The target was a PAS domain S-box protein from Cohnella candidum, possibly a single domain of it: MILTAANATLHEMLGYSPGELTGRPFGSLLTVSSRAVFQIYFQPLIKLNHKVEEMFLNLRMKSGQDFPVLLNASRMETEEGDMNECILFPMRRIIEYEKQIGASEQAAEKARAELLRLRNQVERVRGS

The starting binder was a nanobody: QVQLVESGGGLVQAGGSLRLSCAASGYIEGIFAMGWFRQAPGKEREGVAAMLLKNGLELYADSVKGRFTISRDKGKNTVYLQMDSLKPEDTATYYCAAIKYGRGFGPEVQWGQGTQVTVSS

Predicted structure:
Amino acid sequence: MILTAANATLHEMLGYSPGELTGRPFGSLLTVSSRAVFQIYFQPLIKLNHKVEEMFLNLRMKSGQDFPVLLNASRMETEEGDMNECILFPMRRIIEYEKQIGASEQAAEKARAELLRLRNQVERVRGS
Amino acid sequence: QVQLVESGGGLVQAGGSLRLSCAASGYIEGIFAMGWFRQAPGKEREGVAAMLLKNGLELYADSVKGRFTISRDKGKNTVYLQMDSLKPEDTATYYCAAIKYGRGFGPEVQWGQGTQVTVSS
């Protein structure tokens, strides 16, 4: 899966210069373990179900540090072929850069509440 | 620590069959899925098949759908890969993998030692 578009926020969060991520395989941004899970679980599942929800992955920052995210993805059939649309929620930060969530105060509050709920779910899965 | 032991590899003619086994032992808590990867010389390791342990969902790479079947012995924490209609391009070292979501963020993968499968024309 090749990145055809990556917004400025993704570049900043991972420590890359603008434009550096476009054209890279998405798997190249994952830690070794997350890449394996992406291959064997995400790729066949998105084709089977047309969506993958709440998948926990570690991206790799340019510095080499792990950057945990929660992935939601949908597969769309277009006239030019199938495409995957991926939304990555950073698990350490509440949604301070919410350019994809709309501008309303209520929408931002709902997004913050959902991120907090997802973070609490992640902590329970980790056995905290 | 989980320990994975593969068996069942070998040499087979094209069109033939092999069955790989992977037994998991030791600290098996938290295994989310078990599956198989393969790596041919000079190529990257690629996913072949996986089974989610909670619900038994089977996932396959496109290149093996309809020819390979993953299955499980519930009593022994063992998964199998039945490989039918083998082709020379299936030649690779096959690795069992256990995927865990433990104390750290994100998944961890435990690998077996690998078993060689060679398909001759």

The site centered on a target helix running from Ser33 to Leu48, with Phe56 and Asn58 on a nearby strand. The binder's framework and CDR2 covered target Ile40, its CDR1 and CDR2 met Tyr41, and its CDR3 reached from Val37 to the strand. Numbering is sequential along each chain, without an antibody scheme. All structures and binding outcomes were computer predictions, not measurements.

The first variant combined A33L in CDR1 with F105Y in CDR3. Ala33 had no stable contact, and the Phe105 backbone hydrogen-bonded to target Asn58. The variant ranked better than the start and became the incumbent. Leu33 lay against target Tyr41, which binder Leu52 now only grazed, while Tyr105 met target Ile95 and hydrogen-bonded to Glu98. Either the added nonpolar contact or the new hydroxyl could explain the gain.

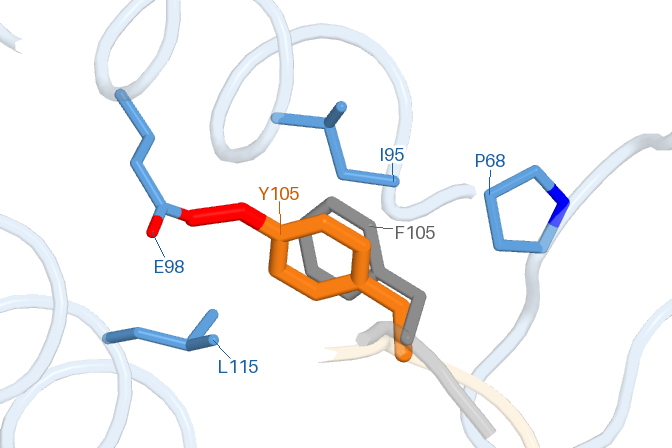
F105Y near target Ile95 and Glu98, with the old binder overlaid on the new pose (old side chain gray, new orange, target residues blue). These views use one predicted model apiece and draw its polar contacts as dashes; the discussion ignores those that don't recur across predictions.

A50I and L52N altered CDR2, where Ala50 rested on target Ile40 and Leu52 grazed Tyr41. This pair ranked worse. Ile50 kept the Ile40 contact and Asn52 hydrogen-bonded to Tyr41, but binder Tyr101 lost its bond to the target Phe56 backbone. The larger Ile50 may have displaced the binder.

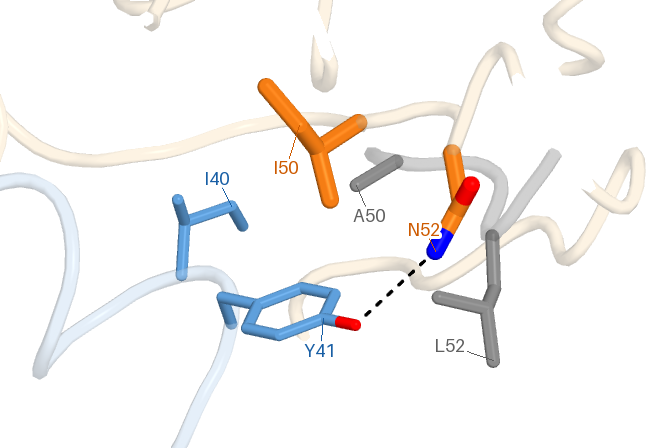
A50I and L52N beside target Ile40 and Tyr41.

G35F in CDR1 came with R103Y and G106I in CDR3. Gly35 lay at the margin of target Ile40, Arg103 had no stable partner, and Gly106 brushed target Phe56 and Asn58. The result ranked far worse, and the binder could not be placed reliably. Replacing both glycines with bulky residues may have caused crowding or backbone strain.

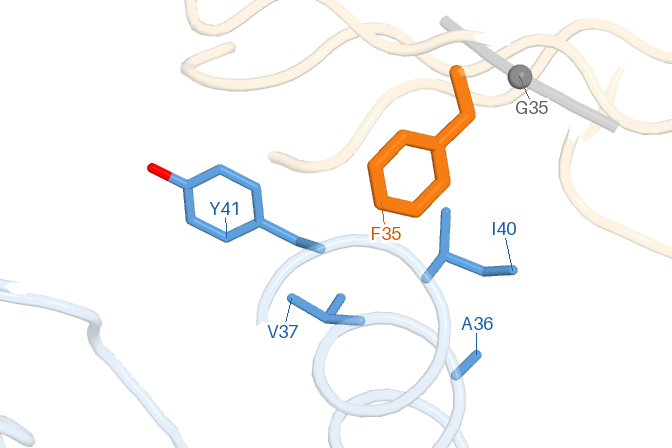
G35F with target Ala36, Val37, Ile40 and Tyr41.

G104Y, Y105R and G106D changed consecutive CDR3 residues. Gly104 had no lasting contact, Tyr105 engaged target Ile95 and Glu98, and Gly106 skimmed Phe56 and Asn58. Ranking better, this variant became the incumbent. Tyr104 lay across target Ile95, Glu98 and Lys99, and Arg105 leaned on Phe56 while forming a salt bridge with Glu98. Asp106 only brushed Asn58, and binder Leu52 regained Tyr41. The added ring and charge pairing plausibly helped, although no edit was isolated.

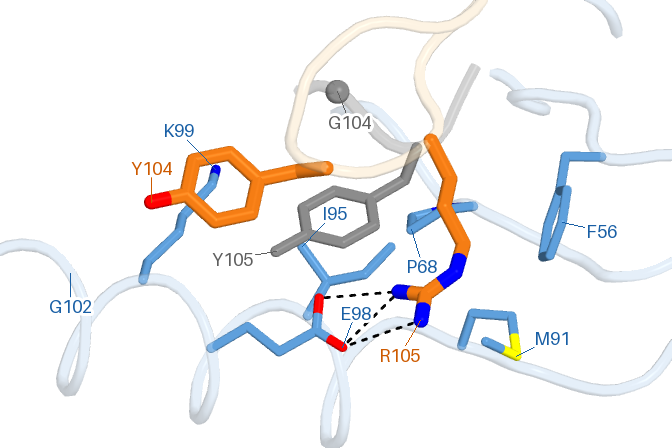
Y105R and G104Y among target Phe56, Ile95, Glu98 and Lys99.

Y101F, P107D and V109T also fell in CDR3. Tyr101 lay against target Phe56 and hydrogen-bonded to its backbone, Pro107 covered target Ser33 and Ser34, and Val109 touched Ser33. Together they ranked far worse. The pose shifted, leaving all the new residues with little or no contact. Binder Asp106 gained a salt bridge to target Lys99, but binder Asp62 lost its own to Lys47. Losing the tyrosine hydroxyl or the proline's rigidity may have unseated the loop.

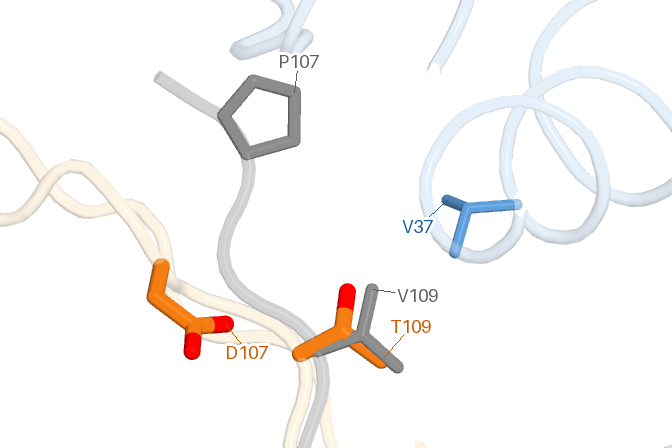
P107D and V109T with target Val37, the old binder overlaid on the new pose.

L52W and R105K replaced the leucine on target Tyr41 and the arginine spanning Phe56 and Glu98. The variant ranked far worse. Trp52 hardly reached Tyr41, and binder Phe32 lost its contact there. Lys105 kept Phe56 but not the salt bridge, suggesting that positive charge alone could not replace arginine's longer, flat-ended side chain.

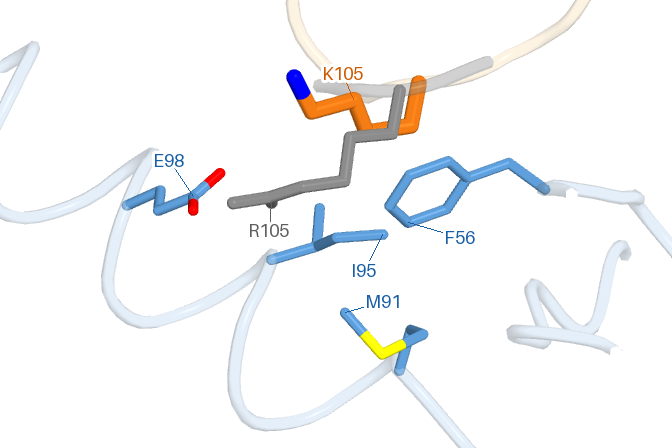
R105K with target Phe56, Met91, Ile95 and Glu98.

L33W and V109Y enlarged the residues resting on target Tyr41 and Ser33, respectively. This combination ranked far worse and yielded no dependable pose. One or both rings may have been too large for space that suited an aliphatic side chain.

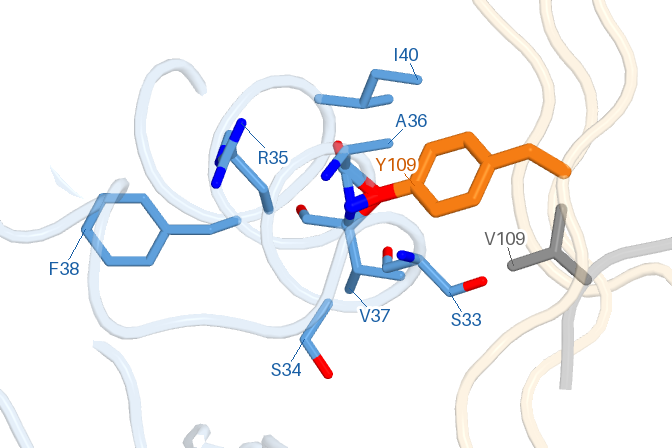
V109Y with target residues Ser33 through Phe38 and Ile40.

L52F with R105A again changed the contacts to target Tyr41 and to Phe56 and Glu98. It ranked far worse than the incumbent. Phe52 only skimmed Tyr41, while Ala105 scarcely reached Phe56 and could not pair with Glu98. The loss probably reflected weaker contact at one or both positions.

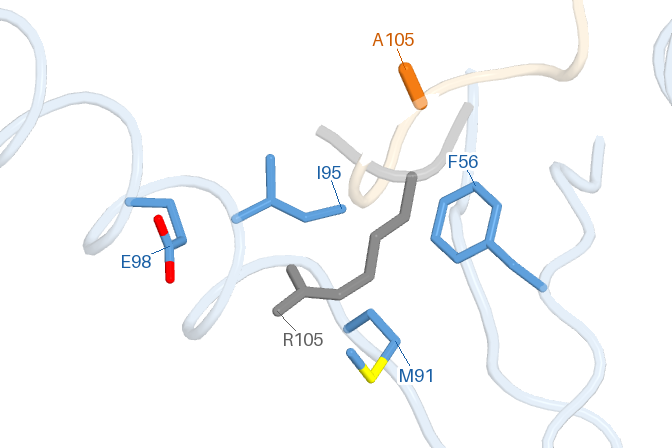
R105A with target Phe56, Met91, Ile95 and Glu98.

L33P, L52E and V109D replaced both leucines on target Tyr41 and the valine on target Ser33. The ranking was far worse. In a shifted pose, Pro33 still met Tyr41 and Asp109 hydrogen-bonded to Ser33, but Glu52 found no partner. Binder Phe32, Ala50 and Asp62 lost target Tyr41, Ile40 and Lys47, respectively. A carboxylate was probably a poor substitute for leucine beside the aromatic ring.

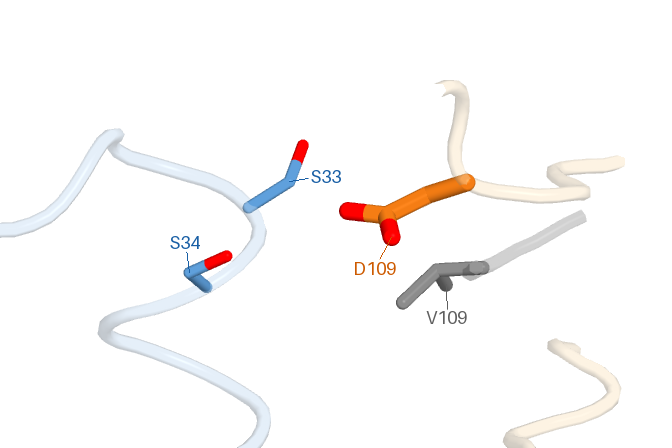
V109D beside target Ser33 and Ser34, the old binder overlaid on the new pose.

L57R in CDR2 accompanied Y101H and Y104R. Leu57 grazed target Leu45 and Leu48, Tyr101 held Phe56, and Tyr104 covered Ile95, Glu98 and Lys99. This set ranked far worse. Both arginines made only marginal contact, His101 had no stable partner, and binder Phe32 left Tyr41. The loss of the tyrosine contacts was the likeliest cause.

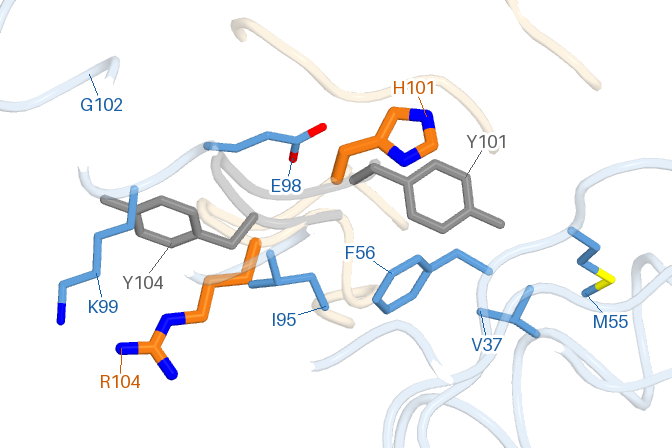
Y104R and Y101H with target Phe56, Ile95, Glu98 and Lys99.

A50W and Y104H changed the alanine over target Ile40 and the tyrosine over Ile95, Glu98 and Lys99. The pair ranked far worse, with no trustworthy placement. Tryptophan may not have fitted against Ile40, and histidine offered less nonpolar surface than tyrosine.

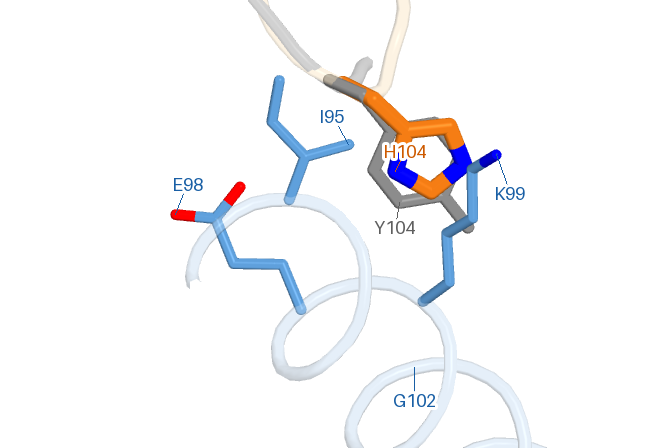
Y104H with target Ile95, Glu98, Lys99 and Gly102.

R105F and D106E replaced the arginine on target Phe56 and Glu98 and the aspartate near Asn58. The variant ranked about level with the incumbent, which was retained. Phe105 lay against target Phe56 and Ile95, and Glu106 remained peripheral. Hydrophobic contact apparently compensated for the missing salt bridge.

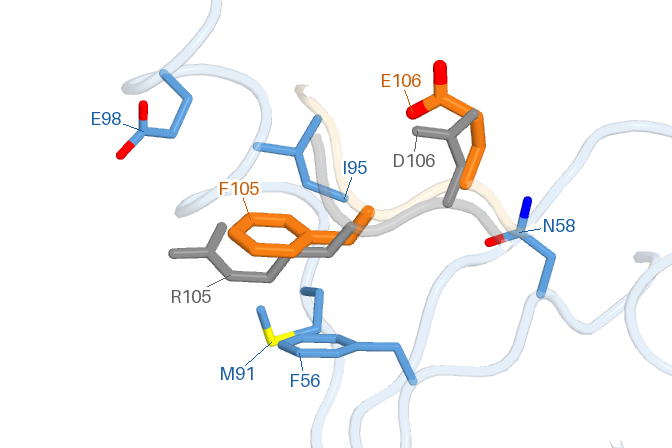
R105F and D106E with target Phe56, Asn58, Ile95 and Glu98.

L52W returned with R105Y, replacing the leucine on target Tyr41 and the arginine on Phe56 and Glu98. The ranking was essentially unchanged, and the incumbent stayed. Trp52 again only skimmed Tyr41, but Tyr105 contacted Phe56, Ile95 and Glu98, hydrogen-bonding to the last. This variant differed from L52W with R105K only at binder position 105, so tyrosine clearly outranked lysine in that background, probably through its broader contact.

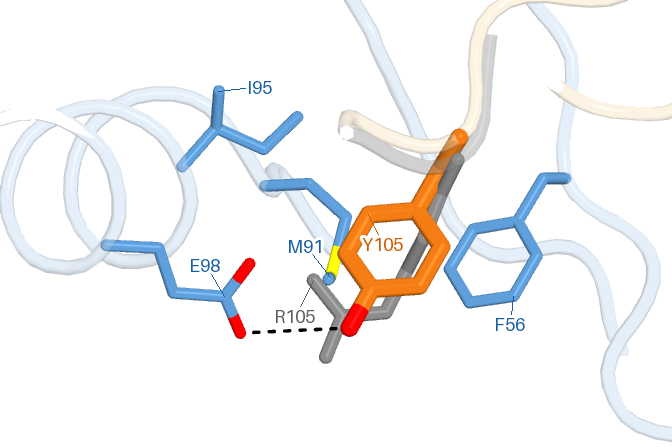
R105Y with target Phe56, Met91, Ile95 and Glu98.

F32Y and L33G changed the CDR1 residues on target Tyr41, while L57K replaced a leucine at the edge of Leu45 and Leu48. The variant ranked far worse. Tyr32 kept Tyr41 and binder Ile99 gained it, but Gly33 and Lys57 made little contact. Hydrogen bonds from binder Gly47 to target Gln39 and from Tyr101 to Phe56 disappeared. Removing the Leu33 side chain may have loosened the fit.

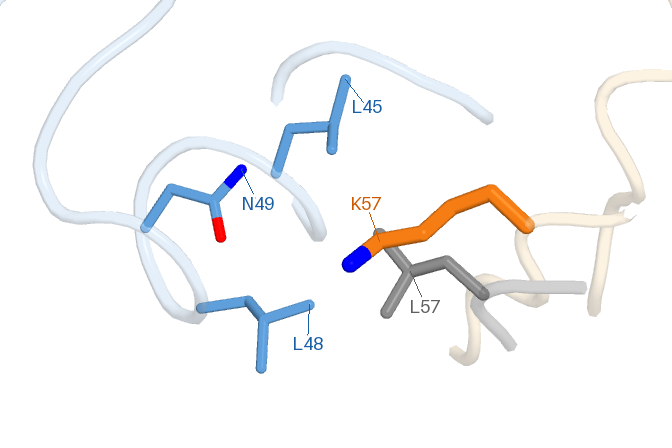
L57K beside target Leu45, Leu48 and Asn49.

L52Y and R105V substituted the leucine against target Tyr41 and the arginine against Phe56 and Glu98. They ranked worse. Tyr52 had no stable contact, and Val105 only brushed Phe56. Binder Asp106 and the Pro107 backbone gained hydrogen bonds to target Ser33, while Tyr104 lost Lys99, Pro107 lost Ser34 and Trp111 lost Ala36. Valine was probably too short to span the patch.

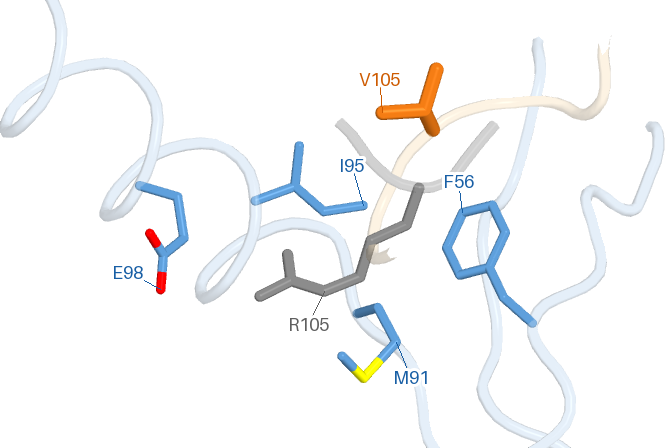
R105V with target Phe56, Met91, Ile95 and Glu98.

The best design was the fourth variant, carrying A33L, G104Y, F105R and G106D relative to the start. It ranked far better than the start, with a moderately confident predicted interface that also showed a salt bridge from binder Arg103 to target Glu105.

Its sequence was: QVQLVESGGGLVQAGGSLRLSCAASGYIEGIFLMGWFRQAPGKEREGVAAMLLKNGLELYADSVKGRFTISRDKGKNTVYLQMDSLKPEDTATYYCAAIKYGRYRDPEVQWGQGTQVTVSS

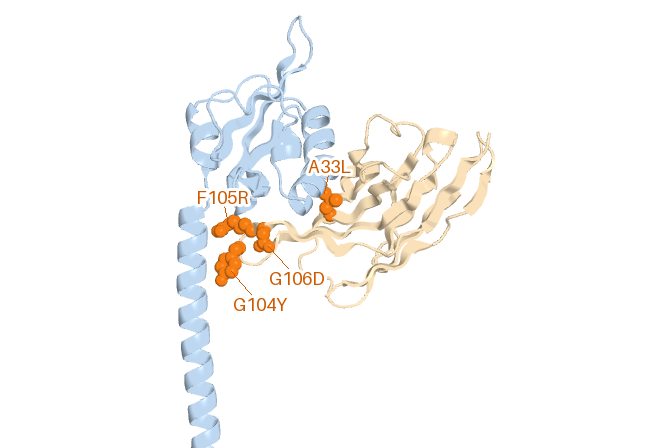
The final complex, with the target pale blue, the binder pale orange and side chains differing from the start as orange spheres.

Overall, the predictions favored nonpolar coverage of target Ile40 and Tyr41, with a small alanine at binder position 50 and with Phe32, Leu33, Leu52 and Leu59 around the ring. Binder Phe37, Ile99, Pro107, Val109 and Trp111 covered the start of that helix, and Asp62 paired with target Lys47. In CDR3, the predictions favored Tyr101 bonding to the target Phe56 backbone and Tyr104 lying across Ile95, Glu98 and Lys99. Binder position 105 suited a large, flat side chain (arginine, tyrosine or phenylalanine) reaching from Phe56 to Glu98 or Ile95.

The predictions disfavored variants with lysine or short residues at binder position 105, added bulk at 35, 50 or 109, glycine, proline or tryptophan at 33, or replacements for Tyr101 or Tyr104. New hydrogen bonds did not rescue variants that lost established contacts. Because every variant combined edits, most of these preferences remained inferences.